The surface a binder must cover here is mixed. Exposed β-strands offer greasy and aromatic side chains, which reward shape and hydrophobic contact, while acidic residues nearby call for positive charge. A binder has to bury the first and answer the second without putting charge where grease belongs. The target is RPB7, a subunit of RNA polymerase II that pairs with RPB4. Nobody has measured binding here; every structure and every outcome below is computed by a structure prediction model.

Target sequence, RPB7: MFYHISLEHEILLHPRYFGPQLLDTVKQKLYTEVEGTCTGKYGFVVAVTTIDNIGAGIIQPGQGFVVYPVKYKAIVFRPFKGEVLDAIVTQVNKVGMFAEIGPLSCFISHHSIPEDMQFCPNVNPACYKSKEEDVVIQADDEIRLKIVGTRVDATGIFAIGTLMDDYLGNRIFNVVLQGI

Starting binder, a 72-residue minibinder: ALKRFVINFFNNFDDELTEEELKKIINKLIKQVKIRRQKSSSKKRQKRFEKEIKLTRKLVKFLLKEHRKRKA

The predicted pose of the binder on its target:
């Protein structure tokens, strides 16, 4: 889930920033450019912990800037297949539901929602509802899901989840059933 | 979910990181989750989320005090 790993990033710097505060400028650009980003290989970058090395600047002839290779360590968040995680539902529609696992997005196909839960588009907000178990899942509900896979795109990593297992689904209803 | 997500972070790194590092990183994590929630929620749901943040911050203060006691 959370990992402390070594990473590399290239900082582009315009010559106007050269001077005695060059190191501080490179450090601040690093934090700004990497913290809060998501990559498919490493997941979501929570925070930079150490800057291990700022390499020599590499002049980019014809572009008017210098490239600094930076080696650093950061704490990242990356879900793996089979992890059971809690999420907040953000959207519900006919094809399934979208949720957020902390800073990451997750999709749950309607094929991964228990069959007894039916999509109800005619209420506000729309929901999935089971009459037999008196369970509702709608936007802003907390759910427990299992990761069945991850997808990588140009913006980062996207999780694929399922509610098709015991103790998965809306946490409020599951807790009540277990505690009664 | 935010509270449990933060507890999972703390349990992974409480032995590796200092109190100040834990506090700083947890604040950054909470901030990033807030930014993602801001554009997709109603004002009522934003107020509920702000209450969850307050409870999470109280829990973090307790966990950091226990961490300080163990390291002392």
């Amino acid at each position: 889930m959370f990992y402390h790993i070594s990473l590399e990033h290239e900082i582009l710097l315009h010559p106007r920033y050269f001077g005695p505060q060059l190191l501080d400028t490179v450090k601040q650009k690093l934090y700004t450019e990497v913290e809060g980003t998501c990559t498919g290989k490493y997941g979501f970058v929570v925070a930079v912990t150490t800057i291990d090395n700022i390499g020599a600047g590499i002049i980019q002839p014809g572009q008017g800037f210098v490239v600094y290779p930076v080696k650093y360590k950061a704490i990242v968040f990356r879900p793996f297949k089979g992890e059971v995680l809690d999420a907040i539902v953000t959207q519900v529609n006919k094809v399934g539901m979208f949720a957020e696992i902390g800073p990451l997005s997750c999709f749950i196909s309607h094929h991964s929602i228990p069959e007894d839960m039916q999509f109800c588009p005619n209420v506000n907000p729309a929901c999935y509802k089971s009459k037999e178990e008196d369970v509702v899942i709608q936007a802003d509900d907390e759910i427990r899901l299992k990761i069945v896979g991850t997808r990588v795109d140009a913006t980062g990593i996207f999780a694929i989840g399922t509610l098709m297992d015991d103790y998965l689904g809306n946490r409020i209803f599951n807790v009540v059933l277990q505690g009664i | 979910a935010l509270k449990r997500f933060v507890i999972n972070f703390f349990n992974n790194f409480d032995d590796e990181l200092t109190e100040e590092e834990l506090k700083k990183i947890i604040n950054k994590l909470i901030k990033q989750v807030k930014i993602r929630r801001q554009k997709s929620s109603s004002k009522k749901r934003q107020k509920r989320f702000e209450k969850e943040i307050k409870l999470t911050r109280k829990l973090v203060k307790f966990l950091l005090k226990e961490h300080r006691k163990r390291k002392a």

On the target, the greasy part includes Phe2, Val46, Ala47, Ile75 and Phe77, and the acids include Glu35, Asp86, Glu100 and Asp140. The binder brings three helices. In the starting model, helix 1 lays Phe5, Phe9 and Phe13 near the target's Phe2, and helix 2 places Ile25 and Leu29 over Ala47 and Val46. Binder residues Arg4, Lys28 and Arg45 pair with Asp86, Glu35 and Asp140. This design is the first running best, and each candidate is compared with the running best of its moment.

## Candidate R4H

Arg4 sits near the start of helix 1. What happens if a histidine, smaller and less reliably charged, takes its place?

Prediction: R4H is predicted to weaken binding, so the starting design remains the running best. Arg4 packs on the target's Asp86 and forms a salt bridge with it, although the target's Arg144 and Arg171 are uncomfortably close. With His4 the model gives no dependable placement. A likely reason is the loss of a full positive charge facing Asp86.

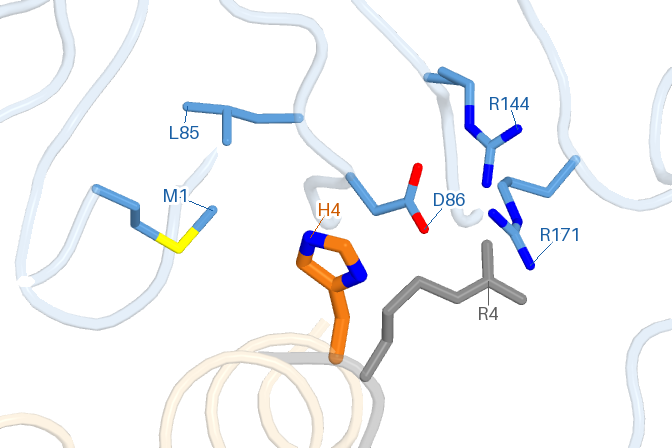
Close-up of R4H with target residues Met1, Leu85, Asp86, Arg144 and Arg171; the old side chain is gray, the new one orange and the target's residues blue. Throughout, dashed lines are the polar contacts of just the one model drawn; the text counts only contacts that most of the models share.

## Candidate S41E

Ser41 lies in the loop between helices 2 and 3. Does a negative charge there matter?

Prediction: S41E leaves predicted affinity about the same, and the running best does not change. Neither Ser41 nor Glu41 holds a lasting contact with the target, so the substitution probably has little to act on.

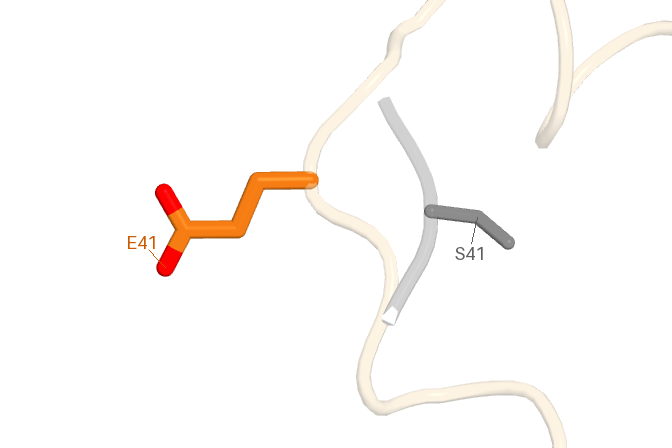
Close-up of S41E, with the old binder laid onto the new pose and no target residue close enough to be drawn.

## Candidate A1R

Ala1 is the binder's first residue, in a loop. Could a long, positively charged arginine do more there?

Prediction: for A1R, predicted affinity is far lower, and the starting design stays in place. Ala1 packs on the target's Asp86, Ala87 and Ile88, while the pose with Arg1 cannot be trusted. Acids nearby might seem to invite arginine, but its bulk may not fit where alanine does.

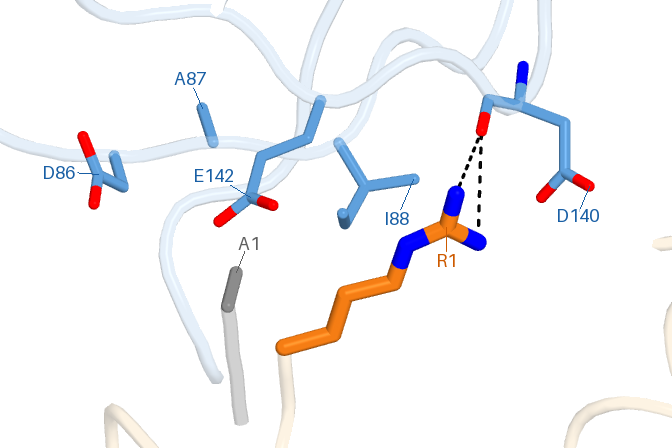
Close-up of A1R with target residues Asp86, Ala87, Ile88, Asp140 and Glu142.

## Candidate L29R

Leu29 is in helix 2, on the side facing the target. Can this position accept a charge?

Prediction: L29R is predicted to weaken binding severely, and it is not kept. Leu29 packs on the target's Val46, one hydrophobic side chain against another. The model finds no convincing arrangement for Arg29, plausibly because a charged group is a poor partner for valine.

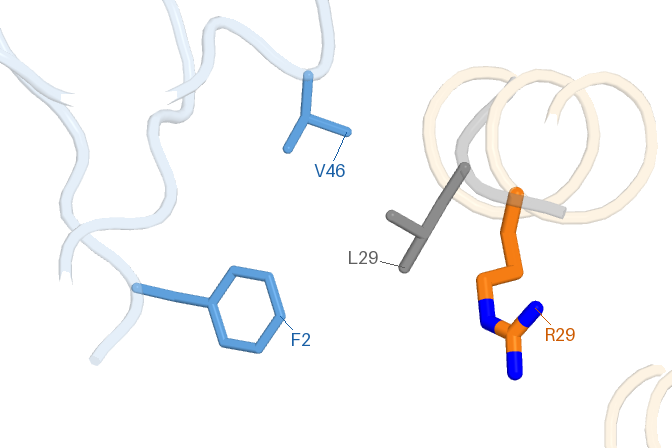
Close-up of L29R, with the variant laid onto the earlier design's pose, beside target residues Phe2 and Val46.

## Candidate K28Y

Lys28 is one residue earlier in helix 2. Would an aromatic ring serve better than a flexible charged chain?

Prediction: predicted affinity is much lower with K28Y, so the running best is still the starting design. Lys28 packs on the target's Glu35 and makes a salt bridge with it; for Tyr28 no reliable pose emerges. Tyrosine lacks the positive charge that answers Glu35, which may account for the loss.

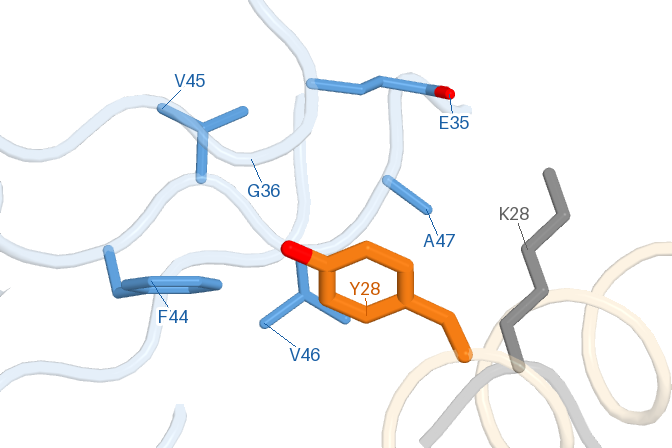
Close-up of K28Y with target residues Glu35, Gly36, Phe44, Val45, Val46 and Ala47.

## Candidate I25V

Ile25 is also in helix 2. What does trimming it to the slightly smaller valine do?

Prediction: I25V is predicted to strengthen binding and becomes the new running best. Ile25 packs on the target's Ala47; Val25 keeps that contact and adds Ile75. Elsewhere, binder Phe5 now reaches Ile101, Leu17 reaches Ile75, and the side chain of Lys24 hydrogen-bonds to the backbone of Val48. Perhaps the smaller side chain lets the hydrophobic surfaces settle more closely.

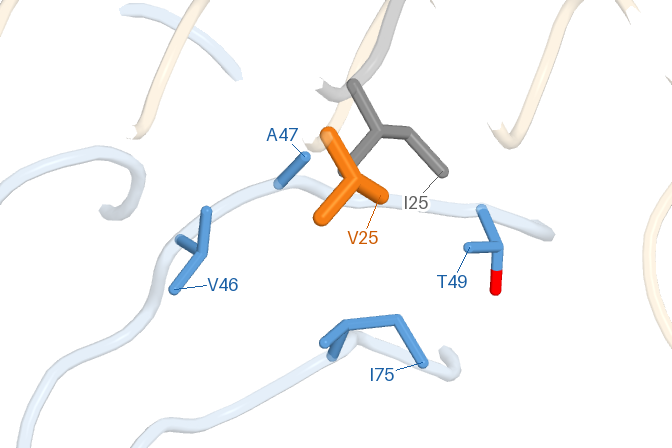
Close-up of I25V with target residues Val46, Ala47, Thr49 and Ile75.

## Candidate F49R

Phe49 is in helix 3. Is it free to become an arginine?

Prediction: F49R lowers predicted affinity, and the I25V design remains the running best. Phe49 has no steady contact with the target, and Arg49 makes only marginal ones with Ile88 and Asp140. Binder Glu21 even gains packing on the target's Thr49. These contacts do not explain the loss.

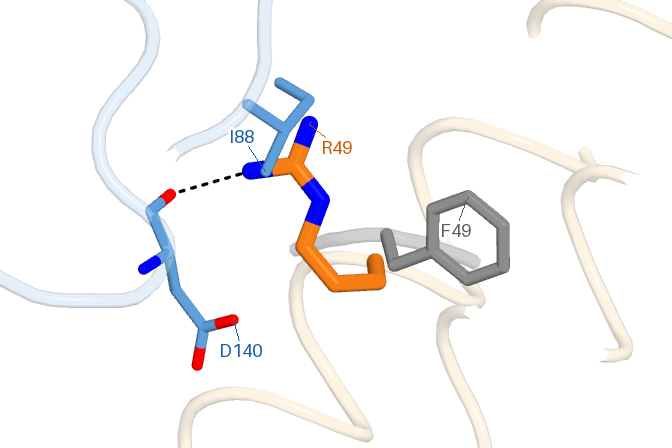
Close-up of F49R with target residues Ile88 and Asp140.

## Candidate L17E

Leu17 sits in the loop joining helices 1 and 2. Could it be swapped for a glutamate?

Prediction: L17E is predicted to weaken binding by a wide margin and is set aside. Leu17 packs on the target's Ile75, whereas the pose with Glu17 is too uncertain to read. A negative charge in place of a hydrophobic contact with isoleucine is the likely problem.

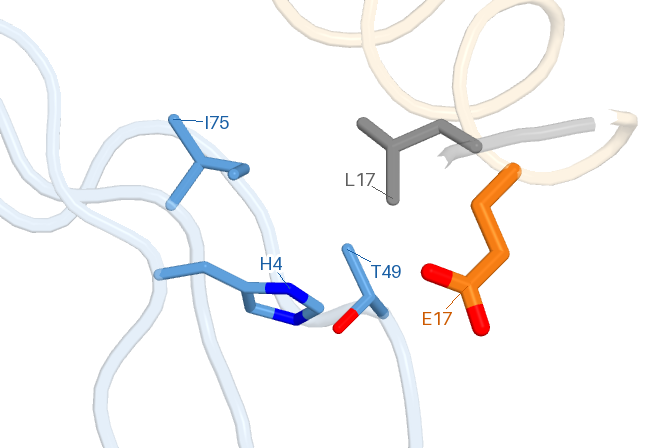
Close-up of L17E, with the variant laid onto the earlier design's pose, beside target residues His4, Thr49 and Ile75.

## Candidate F5Y

Phe5 is in helix 1. What does a single added hydroxyl group change?

Prediction: predicted affinity is higher with F5Y, which joins I25V in the new running best. Phe5 packs on the target's Met1, Phe2, Phe77, Ile101 and Gly102. Tyr5 keeps all of these, adds packing on Asp86, and hydrogen-bonds through its side chain to that residue's backbone. Binder Arg4 also packs on Asp86 in this model. The gain may come from adding a polar contact while the aromatic ring stays.

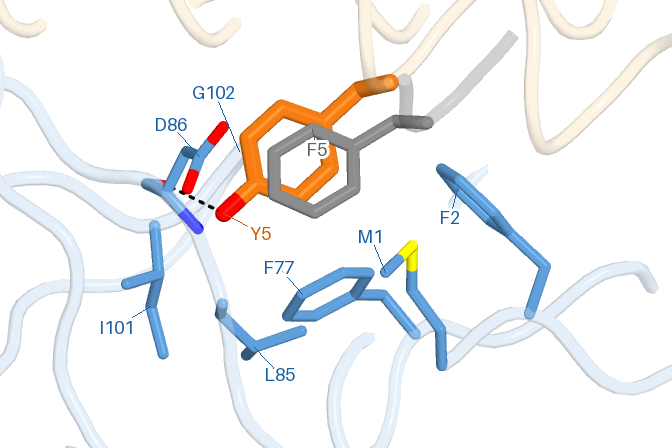
Close-up of F5Y with target residues Met1, Phe2, Phe77, Leu85, Asp86, Ile101 and Gly102.

## Candidate Q32P

Gln32 lies within helix 2. Can a proline stand in for it?

Prediction: Q32P is predicted to weaken binding drastically, and the running best holds. Gln32 packs on the target's Phe44; with Pro32 the model settles on no believable pose. Proline tends to disrupt helices, so the damage may reach beyond this one contact.

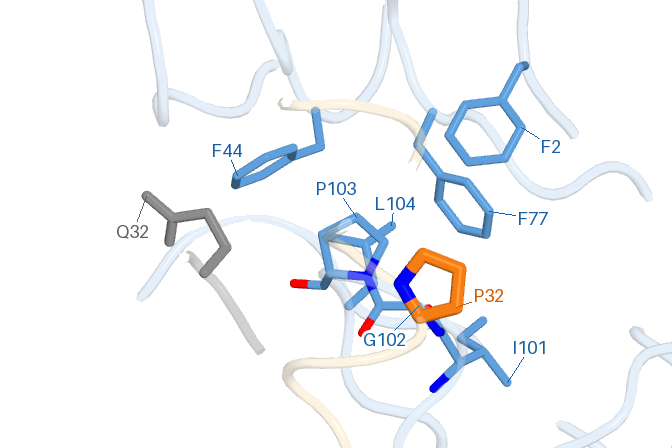
Close-up of Q32P, with the variant laid onto the earlier design's pose, beside target residues Phe2, Phe44, Phe77, Ile101, Gly102, Pro103 and Leu104.

## Candidate Y5L

Position 5 returns, now as tyrosine. Is an aromatic ring needed, or will leucine do?

Prediction: with Y5L, predicted affinity is essentially unchanged, so Tyr5 stays. Leu5 still packs on the target's Phe2 and Phe77, but loses Met1, Asp86, Ile101 and Gly102, along with the hydrogen bond to Asp86's backbone. The contacts do not show why so many losses cost so little; leucine's hydrophobic character may make up for part of them.

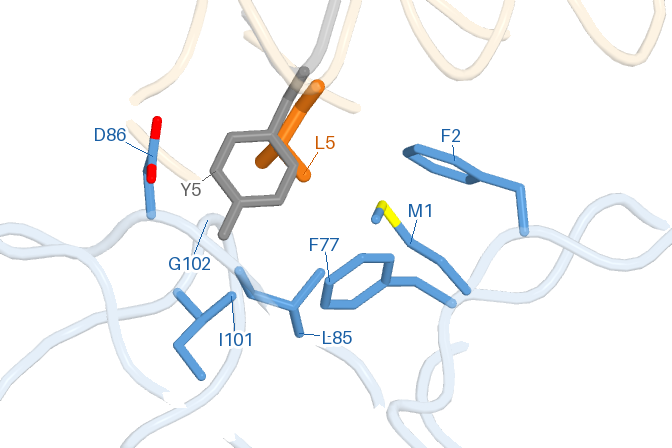
Close-up of Y5L with target residues Met1, Phe2, Phe77, Leu85, Asp86, Ile101 and Gly102.

## Candidate R36H

Arg36 is towards the end of helix 2. Does histidine cover the same ground?

Prediction: R36H is predicted to weaken binding and is not carried forward. Arg36 packs on the target's Glu100, Pro103 and Leu104 and hydrogen-bonds to Ser105. His36 keeps Glu100 and Ser105 but gives up the other two, although binder Val33 picks up Pro103. Histidine's shorter reach and weaker positive charge are a reasonable explanation.

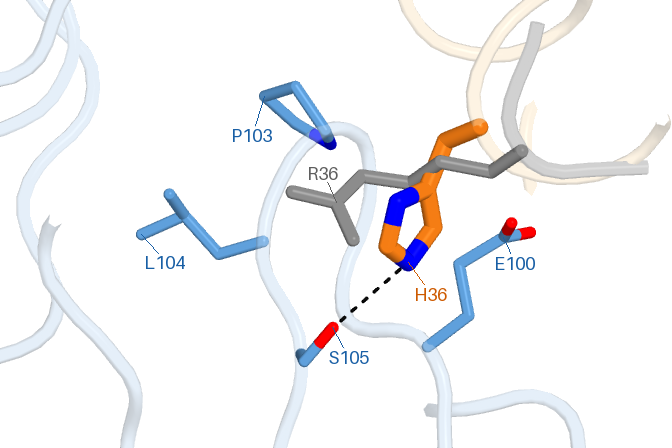
Close-up of R36H with target residues Glu100, Pro103, Leu104 and Ser105.

## Candidate E21R

Glu21 is in helix 2, near its beginning. What if its charge is reversed?

Prediction: E21R brings a large drop in predicted affinity, and the running best is unchanged. Glu21 only grazes the target's Thr49 and Thr50, and the model offers no firm pose for Arg21. Such slight contacts do not explain so large a loss.

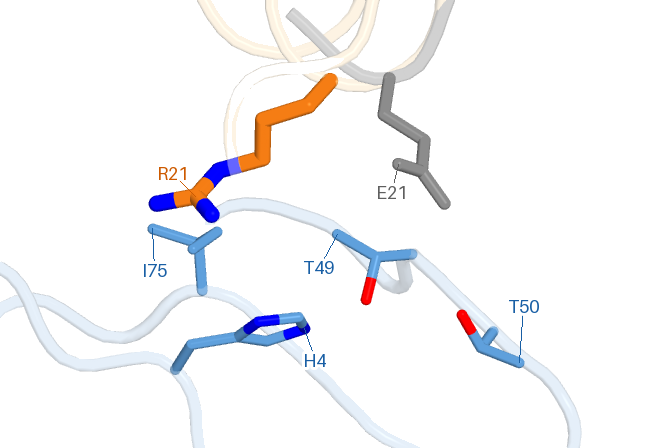
Close-up of E21R, with the variant laid onto the earlier design's pose, beside target residues His4, Thr49, Thr50 and Ile75.

## Candidate Y5W

Tryptophan is larger than tyrosine and still aromatic. Does position 5 welcome the extra size?

Prediction: Y5W is predicted to weaken binding, leaving Tyr5 in the running best. Trp5 still packs on the target's Met1, Phe2, Ile101 and Gly102, but loses Phe77, Asp86 and the hydrogen bond to Asp86's backbone. Farther away, binder Arg37 loses its salt bridge with Glu100. Since Leu5 does about as well as Tyr5 without that hydrogen bond, the ring's bulk is the likelier fault.

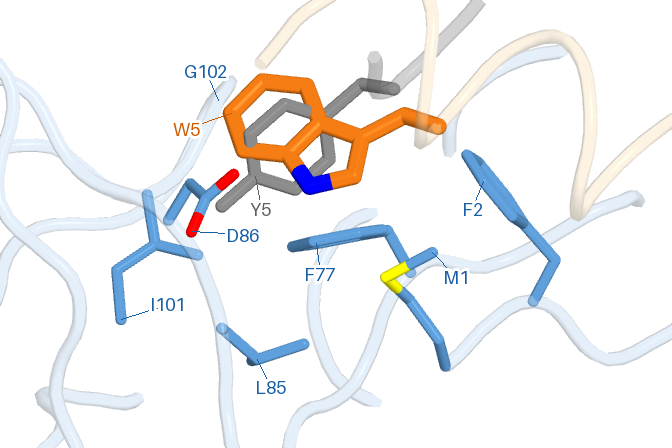
Close-up of Y5W with target residues Met1, Phe2, Phe77, Leu85, Asp86, Ile101 and Gly102.

## Candidate F13I

Phe13 is in the later part of helix 1. Can isoleucine, also hydrophobic, replace it?

Prediction: predicted affinity is far lower with F13I, so Phe13 remains. It packs on the target's Phe2, Tyr3, His4 and Ile75, and the model cannot place Ile13 with confidence. Isoleucine is smaller and has no aromatic ring, which may leave this patch poorly filled.

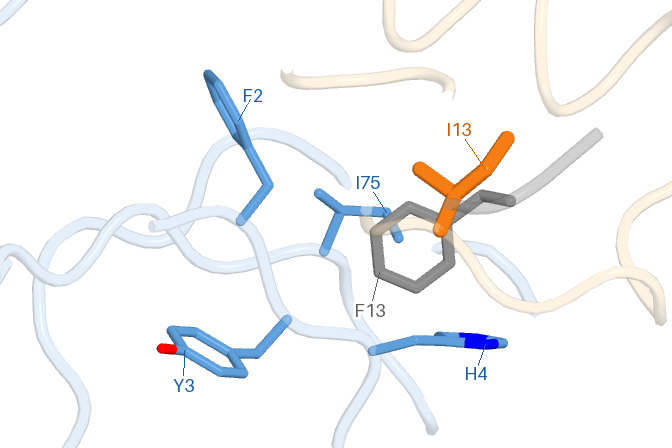
Close-up of F13I with target residues Phe2, Tyr3, His4 and Ile75.

## Candidate R4E

Position 4 returns with a full reversal of charge. Might glutamate suit the nearby target arginines?

Prediction: R4E is predicted to weaken binding greatly, and the running best keeps Arg4. The arginine packs on Asp86 and forms a salt bridge with it, despite the like charges of Arg144 and Arg171. Glu4 yields no trustworthy pose. Repulsion from Asp86 is a plausible cause, and it appears to outweigh any appeal to the arginines.

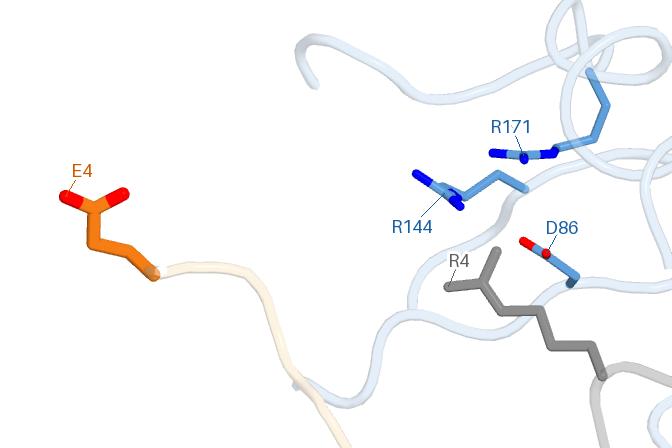
Close-up of R4E, with the variant laid onto the earlier design's pose, beside target residues Asp86, Arg144 and Arg171.

## Candidate Q32F

Position 32 returns as well, this time with an aromatic side chain. What does phenylalanine do in place of glutamine?

Prediction: Q32F is predicted to strengthen binding and becomes the running best. Gln32 packs only on the target's Phe44; Phe32 keeps that contact and adds Glu35, Gly36 and Val46. Binder Lys28 also gains packing on Glu35. A larger, hydrophobic ring probably suits the surface around Phe44 and Val46 better than a polar amide.

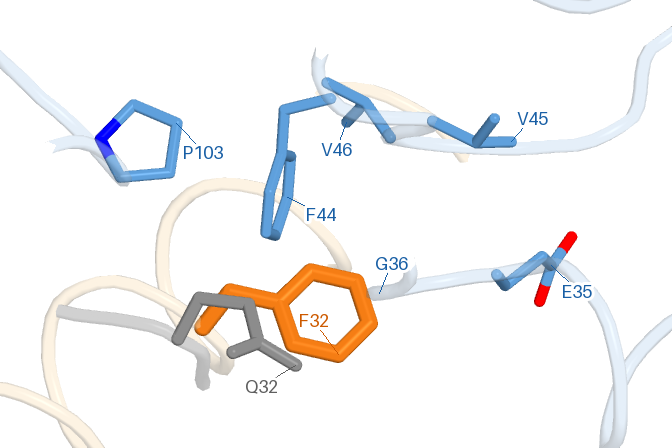
Close-up of Q32F with target residues Glu35, Gly36, Phe44, Val45, Val46 and Pro103.

## The final design

The overall best is the last running best, which carries I25V, F5Y and Q32F. Its predicted affinity is far higher than that of the starting design, and its interface is modelled with confidence.

Final binder: ALKRYVINFFNNFDDELTEEELKKVINKLIKFVKIRRQKSSSKKRQKRFEKEIKLTRKLVKFLLKEHRKRKA

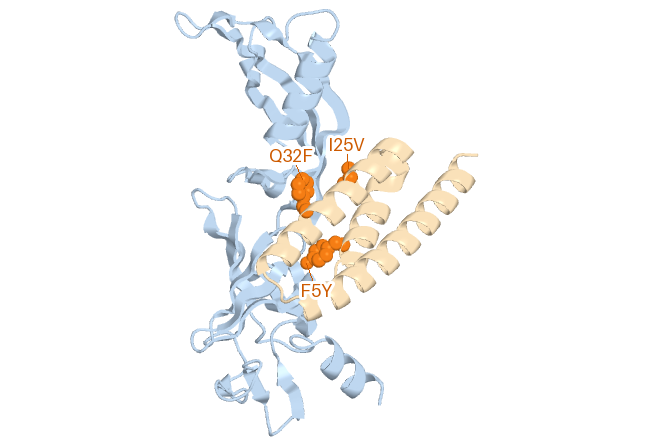
The whole final complex, with the target pale blue, the binder pale orange, and the side chains that differ from the start shown as orange spheres.

## What this target wants from a binder

The predictions favor a hydrophobic center with positive charge around it. In helix 1, position 13 wants phenylalanine rather than isoleucine, against Phe2, Tyr3, His4 and Ile75. Position 5 wants a hydrophobic side chain of moderate size: tyrosine is favored over phenylalanine, leucine does about as well as tyrosine, and tryptophan is worse. The hydrogen bond to Asp86's backbone is therefore a possible help, not a proven need. Phe9 also packs on Phe2 and Ile75, but no substitution tests it.

Leu17 and Leu29 meet hydrophobic target residues, and a charge at either is predicted to be very costly. Position 25 favors valine over isoleucine, and position 32 favors phenylalanine over glutamine, with proline strongly disfavored.

Around this center, positive charge should face the target's acids: Arg4 towards Asp86, Lys28 towards Glu35, and Arg36 towards Glu100. Histidine is a weaker choice at positions 4 and 36, glutamate fails badly at 4, and tyrosine does at 28. Arg45 and Arg48 pair with Asp140 in the final model, though neither is tested. Acids nearby do not make arginine welcome everywhere, since position 1 strongly favors alanine.

Two cautions remain. Glu21 and Phe49 touch the target little or not at all, yet arginine at either is predicted to hurt, for reasons the contacts do not reveal. Position 41 seems indifferent to the one change tried. So avoid charge against the greasy strands, lost or reversed charge opposite the acids, and the assumption that a residue without contacts is free to change.